Antibody recognition of a BON domain-containing protein

The starting design is an antibody Fv modelled against a BON domain-containing protein from a Chloroflexota bacterium, lying across a helix and the loop that precedes it.

Target sequence: MGDPPPVRGDLRPVSEPRPDYLPEAIREKLIHDPRVAEQDLRVEVRAHRVMLGGNVSSPQLKQRITEVAKELLPDYEVVNETTVVPAAEPDGEEPVS

Starting design: VH: QVQLVQSGAEVKKPGASVKVSCKASGYTIDDYLMQWVRQAPGQGLEWMGEILPLFGDTEYTENFKDRVTMTRDTSTSTVYMELSSLRSEDTAVYYCARDGLDYDDGKRDMVWGQGTLVTVSS VL: DIQMTQSPSSLSASVGDRVTITCGASENINNKLNWYQQKPGKAPKLLIYGASNLKDGVPSRFSGSGSGTDFTLTISSLQPEDFATYYCQNYYSTPLTFGQGTKVEIK

Structure prediction before any mutation:
């Protein structure tokens, strides 16, 4: 009375990769903070400086992300290099040719 | 120079708890994961878990998650591992180890503490 | 959990011999594998990371190879100071499991 043979384990990894470096840990904290609510962030860390990249929808959000990052990382210099790309309101007017 | 110095040997009775400290120097502990690994006499290495001191985030192996707590005090550059409900099988040398991944060049270095012998005996 | 299986559990070899130790992972670990050396009474020492990258300061007689699930540590010409126990460790996913170790004895 045996269980069926297992499926070969090499078809798909079951385990999730470990985030084994600081930029990913910081990114996870930032994107899950309700004040940020932004999934399109990149994080780099060099010599106690955190550089933030990606696109954000307003200058206010850019400022808020910087403030949250400084709270999380009080001993780091935070450099916010995100680009403000407004969630542009398409005017709906198209040129007529 | 990166260095990890652990607290001294402990003798405990079954059912007690032990808290081992790991004091770091030569780097900022906030920046690196700290693993805890134990080795029973004559046995192999057993990974217990890890902490990221910057946030205090932890991951524990299933075997220890109900009995282990890892904490840090960044002001003293120290990480702690506490193991509760001790039994004779917990007799081991307990090591802290810093995972030193340099993400610029992908080079890795591991710095180990000297180990702390915890003996659990009736 | 990822299981790491080392082989052999022990071996005896002479100074100058080529020694190989294998480590199998229960799933693909994307070459996130460490090799350690441990001498009696001492903490482990990292030799190789990323399956094949020699840590700075480790003698060039040590090398690592393999990919996916099958990995090998090689000592090209065994020296008296290489008497030790060797461990592989997965660092792809938690728990960061170790192999059971390979004791290398010098004849």
């Amino acid at each position: 009375m045996g269980d069926p043979p297992p499926v070969r384990g090499d078809l798909r990894p079951v385990s999730e990769p470990r985030p084994d470096y600081l930029p990913e840990a910081i990114r996870e904290k930032l994107i899950h903070d309700p004040r940020v609510a932004e999934q399109d962030l990149r994080v780099e860390v060099r010599a106690h400086r955190v550089m933030l990249g990606g696109n954000v929808s307003s200058p206010q959000l850019k400022q808020r992300i910087t403030e949250v990052a400084k709270e999380l990382l009080p001993d780091y210099e935070v450099v916010n290099e995100t680009t403000v790309v407004p969630a542009a309101e398409p005017d709906g007017e198209e040129p007529v040719s | 120079q990166v260095q990890l110095v652990q607290s001294g040997a402990e003798v405990k009775k079954p059912g007690a708890s032990v808290k081992v400290s790991c004091k770091a120097s030569g780097y900022t502990i906030d920046d690196y994961l700290m693993q805890w690994v134990r080795q029973a006499p004559g046995q192999g290495l057993e990974w217990m878990g890890e902490i990221l001191p910057l946030f205090g985030d932890t991951e524990y192996t299933e075997n220890f998650k109900d009995r282990v707590t890892m904490t840090r005090d960044t002001s003293t550059s120290t990480v702690y591992m506490e193991l509760s409900s001790l039994r004779s099988e917990d007799t081991a040398v307990y090591y802290c180890a810093r995972d030193g991944l340099d993400y610029d060049d992908g080079k890795r270095d591991m710095v180990w503490g000297q180990g702390t012998l915890v003996t659990v005996s009736s | 959990d990822i299981q790491m299986t080392q082989s052999p559990s022990s071996l005896s070899a002479s100074v100058g011999d080529r020694v190989t130790i294998t480590c199998g992972a229960s799933e693909n670990i994307n070459n996130k594998l460490n090799w350690y050396q441990q001498k009696p009474g001492k903490a482990p020492k990292l030799l190789i990371y990323g399956a094949s990258n020699l840590k700075d300061g480790v003698p060039s007689r040590f090398s690592g190879s393999g990919s996916g699930t099958d990995f090998t540590l090689t000592i090209s010409s065994l020296q008296p100071e290489d008497f030790a126990t060797y461990y592989c460790q997965n660092y792809y996913s938690t728990p960061l499991t170790f192999g059971q170790g390979t004791k290398v004895e010098i004849k």

All structures and effects described here are computed predictions, untested by experiment. Numbering is sequential along each chain. Antibody residues are marked HC (heavy chain) or LC (light chain), and unmarked residues belong to the target.

The light chain follows the loop from S15 to R18, while HC E50 and HC D99 form salt bridges with R18. HC L52, HC L54 and HC F55 cover a largely hydrophobic helical surface made of L22, I26, K29, L72 and L73. HC Y103 rests on Y21 and P23, and HC D31 hydrogen-bonds to H48 and Y76. This design is the first lead.

1. HC T28I + HC L54K + HC D57N replaces a threonine that grazes H48, a leucine against L73 and an aspartate paired with K29. Predicted target binding is diminished. The mutant cannot be placed reliably. Losing a hydrophobic contact and a salt bridge may explain this, though their effects cannot be separated.

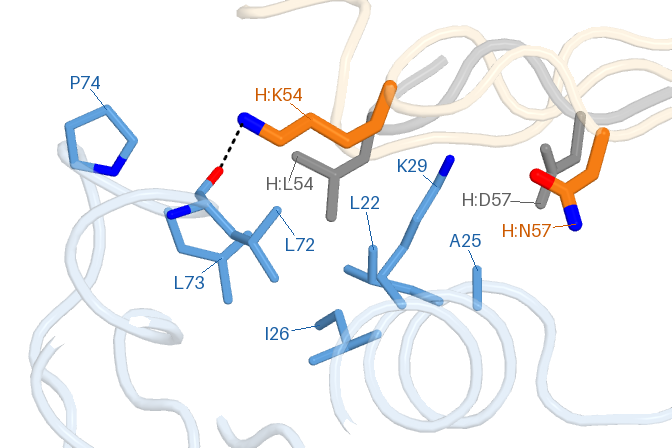
HC L54K and HC D57N are shown near K29, L72 and L73, with old side chains gray, new ones orange and target residues blue. Dashes in these pictures mark polar contacts in a single prediction; the text counts only contacts that most of the models share.

2. HC D30P + HC L33I + LC L96M alters an aspartate near the like-charged D75 and leucines touching D20 and R18, respectively. The mutant is predicted to be looser than the current lead. No dependable binding geometry emerges. Any relief of repulsion may be outweighed by proline's backbone constraint or the reshaped packing.

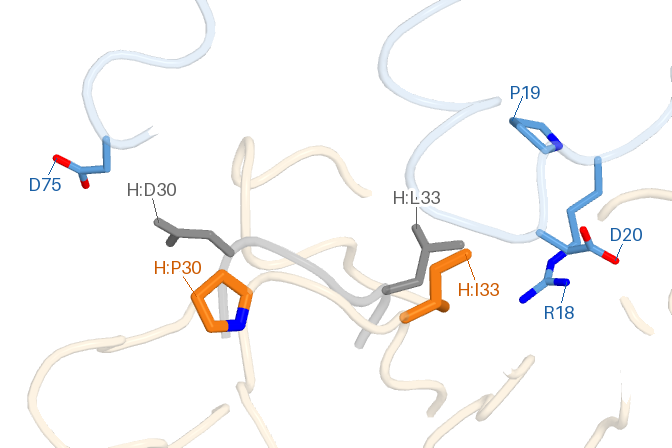
HC L33I and HC D30P are shown with R18, P19, D20 and D75.

3. HC D57T + HC Y103Q + LC Y91D changes the partner of K29, the ring on Y21 and P23, and a tyrosine that skims R18 and D20. The computed outcome for target engagement is a loss. With the antibody's placement uncertain, contacts cannot identify the replacement responsible.

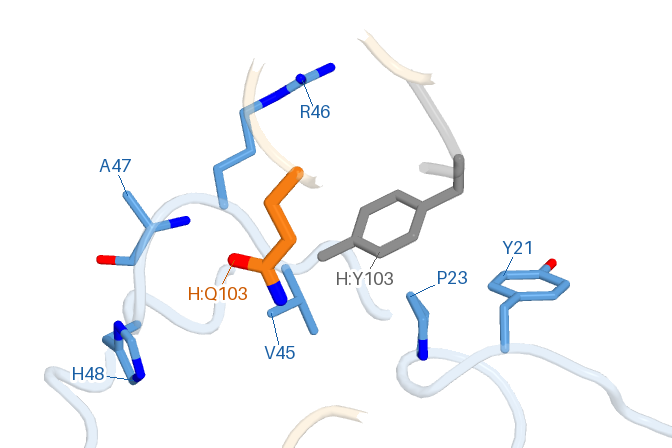
HC Y103Q is laid onto the earlier design's pose, near Y21, P23 and V45.

4. HC L52T + HC Y103F + LC E27R replaces a leucine on L22, the same ring on Y21 and P23, and a glutamate hydrogen-bonded to S15. Modelled binding is diminished. The complex is again poorly defined, so reduced hydrophobic cover and lost hydrogen bonding are only possible causes.

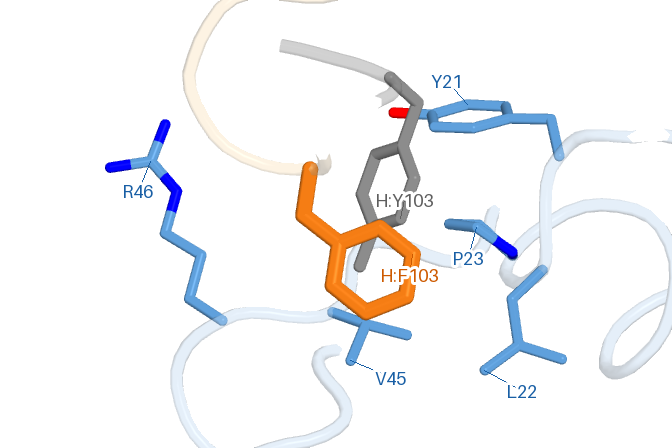
HC Y103F is shown beside Y21, L22 and P23.

5. LC Y91D alone replaces the tyrosine at the fringe of R18 and D20. The mutant is expected to be tighter than the current lead and takes its place. LC D91 forms a salt bridge with R18, which probably serves better than a marginal aromatic contact. HC L33, HC L52 and HC D99 gain contacts with Y21, while HC R108 loses its salt bridge with D20.

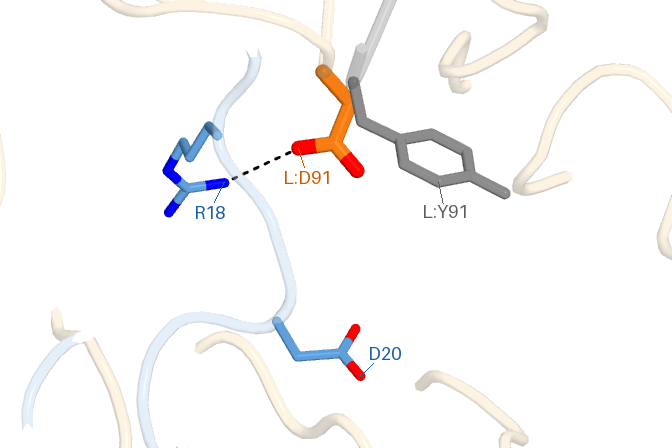
LC Y91D is shown with R18 and D20.

6. HC I29F + HC Y103K + LC D91Y changes an isoleucine with no steady target contact, a tyrosine now lying against D20, L22 and P23, and the new partner of R18. The predicted result for engagement is a loss. HC K103 only brushes V45 and lacks the tyrosine's hydrogen bond to the L22 backbone. The LC D91 salt bridge and the HC D31 hydrogen bonds also disappear, and any of these losses could contribute.

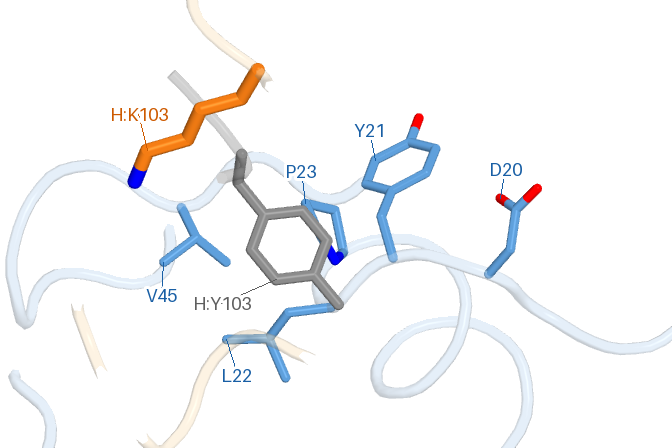
HC Y103K is shown with D20, L22, P23 and V45.

7. HC Y103K + LC D91Y + LC T94N removes the same ring and acid, along with a threonine in slight contact with R18. Computed binding is diminished. LC N94 hydrogen-bonds to R18, but HC K103 scarcely reaches A47 and LC Y91 makes little contact. The new bond apparently cannot repay the lost packing and charge pairing.

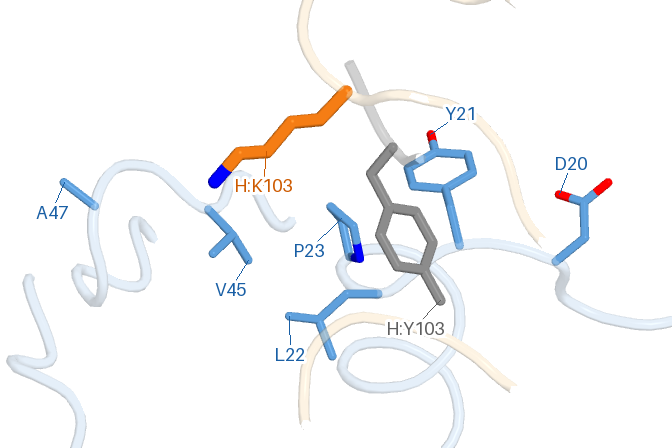
HC Y103K is shown with L22, P23, V45 and A47.

8. HC F55I replaces the ring lying against A25, I26 and K29. The mutant is predicted to be far looser than the current lead. It has no reliable placement, but the single replacement shows that hydrophobicity is not enough here. Isoleucine branches close to the backbone and may fit the helix face poorly.

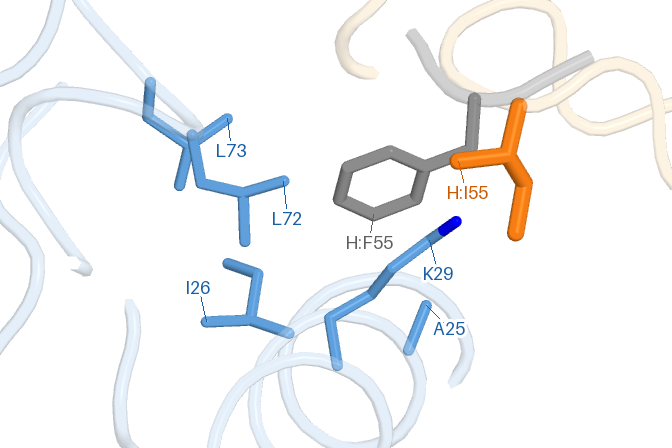
HC F55I is shown among A25, I26, K29, L72 and L73.

9. HC E50W + HC D104Y + LC N28L changes a glutamate paired with R18, an aspartate grazing R46 and A47, and an asparagine without steady target contact. The modelled outcome for engagement is a loss. All the new side chains find partners: HC W50 meets R18 and P19, HC Y104 meets A47, and LC L28 meets L11, R12 and P13. This packing may be worth less than the salt bridge surrendered.

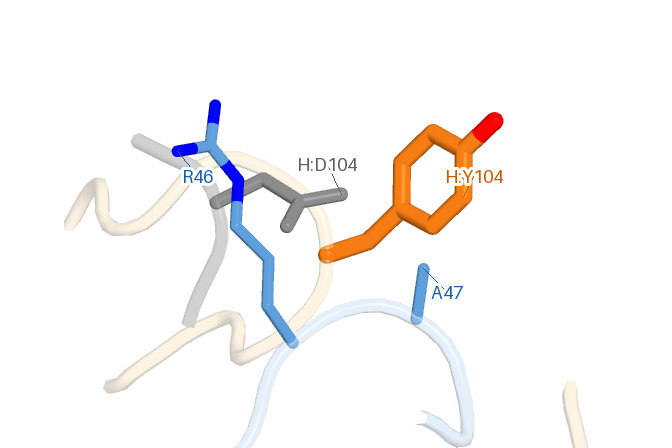
HC D104Y is shown beside R46 and A47.

10. HC L52R + HC F55L + LC E27L replaces a leucine on Y21, the ring on A25, I26 and K29, and the glutamate bonded to S15. Predicted binding is greatly enhanced, and this mutant becomes the current lead. The antibody shifts, with HC R52 keeping contact with Y21 while forming a salt bridge with E28. HC L55 lies against A25, E28 and K29, and LC L27 only skims V14. HC D30, HC P53 and HC L54 gain contacts with Y21, and HC D30 moves clear of D75. Arginine plausibly suits its site because its long stem can pack while its charged tip reaches an acid, although its contribution is not isolated.

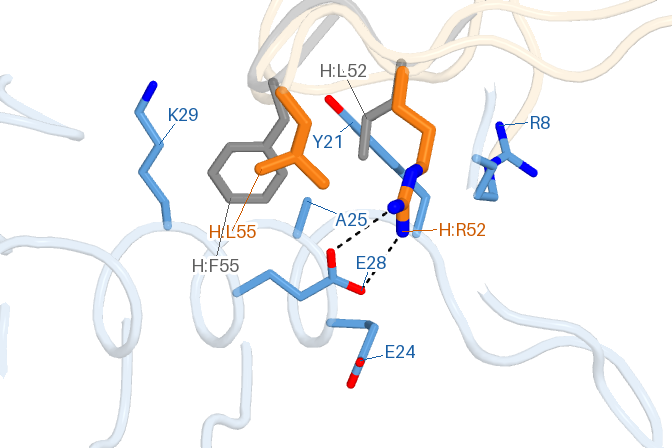
HC F55L and HC L52R are shown near Y21, A25, E28 and K29, with the old binder laid onto the new pose.

11. HC D31F + HC P53A + LC Y92H changes an aspartate touching L22 and bonded to Y76, a proline on Y21, and a tyrosine running along V14 to R18. The mutant is expected to be much looser than the current lead. In a shifted pose, HC F31 touches L22 and L73 without bonding to Y76, and HC A53 hardly meets Y21. LC H92 keeps most loop contacts but loses the bond to S15, and HC Y103 loses its bond to L22. These scattered losses probably add up.

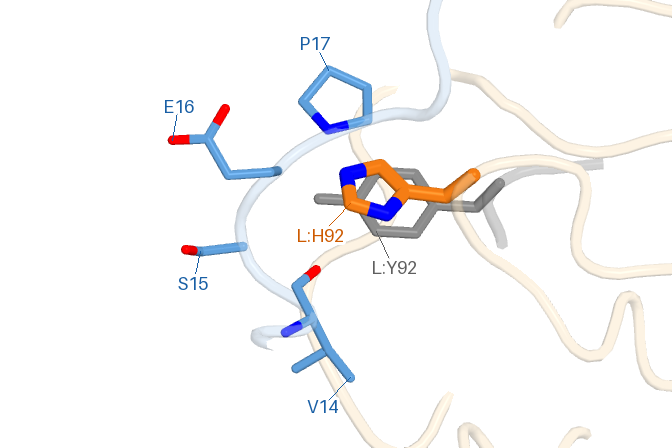
LC Y92H is shown along V14, S15, E16 and P17.

12. HC L55F restores phenylalanine in place of the leucine on A25, E28 and K29. The computed effect on engagement is a loss. The ring contacts A25, K29 and L72 as the antibody shifts, taking HC L54 off A25 and returning HC D30 toward D75. The smaller leucine seems to permit a better seating on the helix.

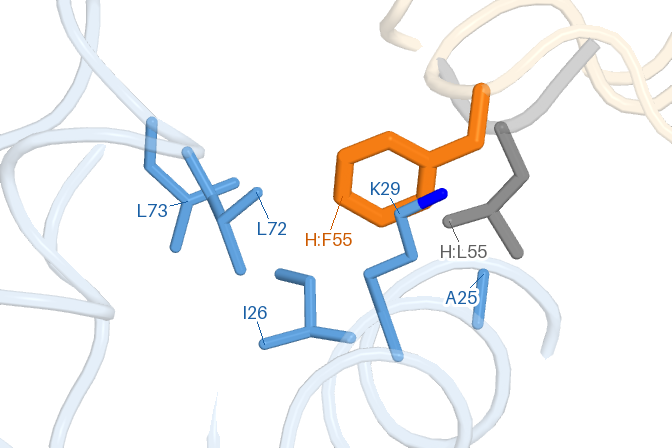
HC L55F is shown near A25, K29 and L72, with the old binder laid onto the new pose.

13. LC L27E restores glutamate where leucine lightly touches V14. Predicted binding is about preserved, and the current lead keeps its leucine. LC E27 regains its hydrogen bonds to S15, while LC Y92 loses its own. That exchange, or competition from water, may leave little net gain.

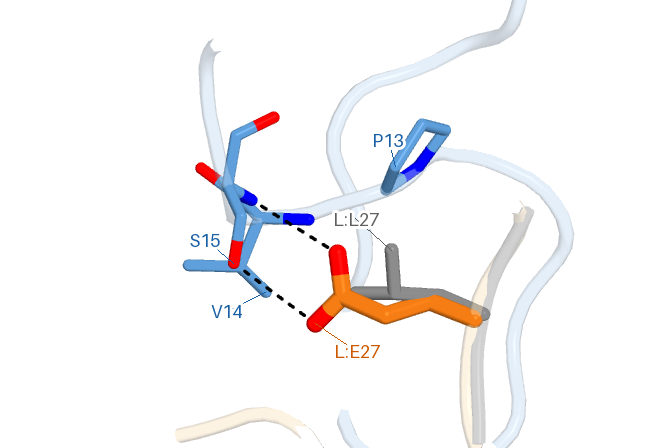
LC L27E is shown near P13, V14 and S15, with the old binder laid onto the new pose.

14. HC L55K replaces the leucine against A25, E28 and K29. The mutant is modelled as far looser than the current lead. No trustworthy arrangement is found. Although E28 offers an opposite charge, burying lysine beside A25 and K29 may cost more than pairing could return.

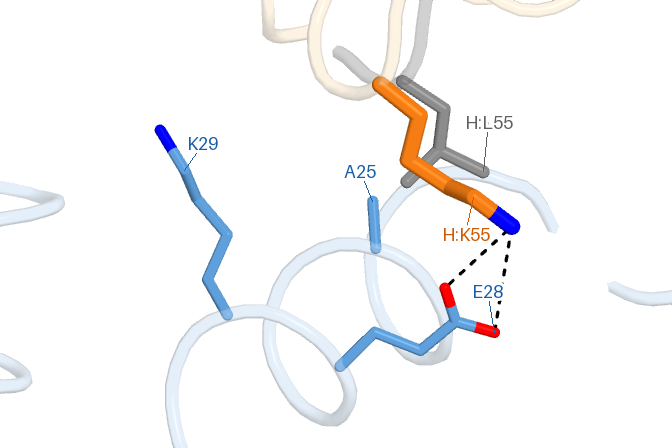
HC L55K is shown with A25, E28 and K29.

15. HC Y32F + HC L54E + HC D57Y changes a tyrosine grazing Y21, a leucine that covers A25 and I26 and makes a backbone hydrogen bond with Y21, and an aspartate near the like-charged E28. The predicted outcome for engagement is a large loss. The geometry is too uncertain to assign contacts. Placing HC E54 on a hydrophobic surface is a plausible cause, but it is not tested alone.

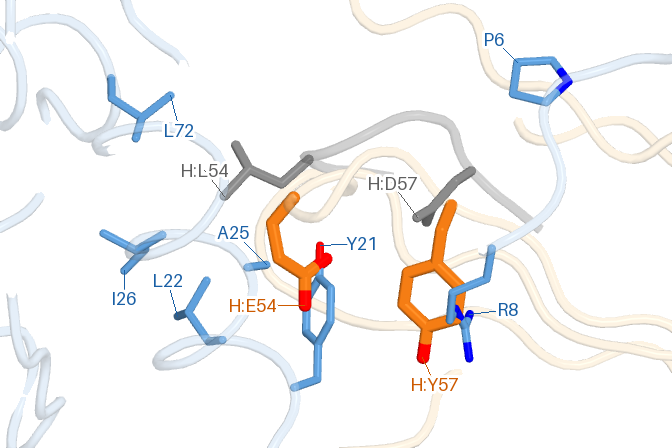
HC L54E and HC D57Y are laid onto the earlier design's pose, near Y21, A25 and I26.

The best design overall is mutant 10, which carries HC L52R + HC F55L + LC E27L + LC Y91D. It is predicted to bind far better than the start, with moderate confidence in the modelled interface.

Final design: VH: QVQLVQSGAEVKKPGASVKVSCKASGYTIDDYLMQWVRQAPGQGLEWMGEIRPLLGDTEYTENFKDRVTMTRDTSTSTVYMELSSLRSEDTAVYYCARDGLDYDDGKRDMVWGQGTLVTVSS VL: DIQMTQSPSSLSASVGDRVTITCGASLNINNKLNWYQQKPGKAPKLLIYGASNLKDGVPSRFSGSGSGTDFTLTISSLQPEDFATYYCQNDYSTPLTFGQGTKVEIK

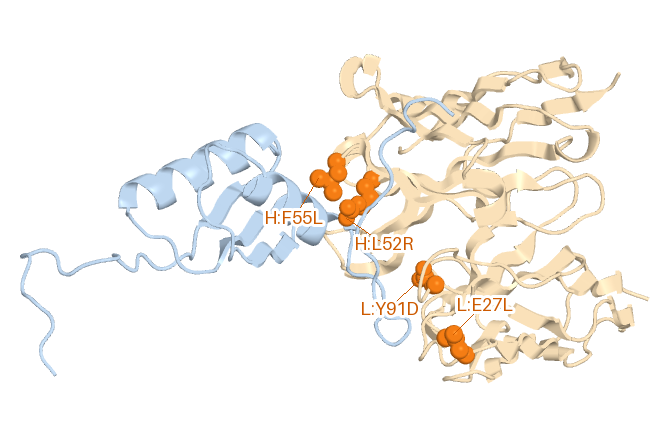
The whole final complex is shown with the target pale blue, the binder pale orange and side chains that differ from the start as orange spheres.

On the target helix, the predictions favor close packing around Y21 and A25: arginine at HC 52, which also reaches E28, proline at HC 53, and leucines at HC 54 and HC 55. The evidence is clearest at HC 55, where leucine outperforms phenylalanine, and isoleucine and lysine each fare very poorly. Around R18 they favor acids at HC 50 and LC 91, although the LC D91 salt bridge is not among the final model's main contacts.

They also favor keeping HC Y103 against L22 and P23, LC Y92 along the loop, and HC D31 bonded to Y76, though support for these comes from combined replacements. LC 27 accepts either leucine or glutamate. The changes to avoid appear to be placing charges at HC 54 or HC 55, removing the ring at HC 103, and trading a salt bridge to R18 for extra bulk.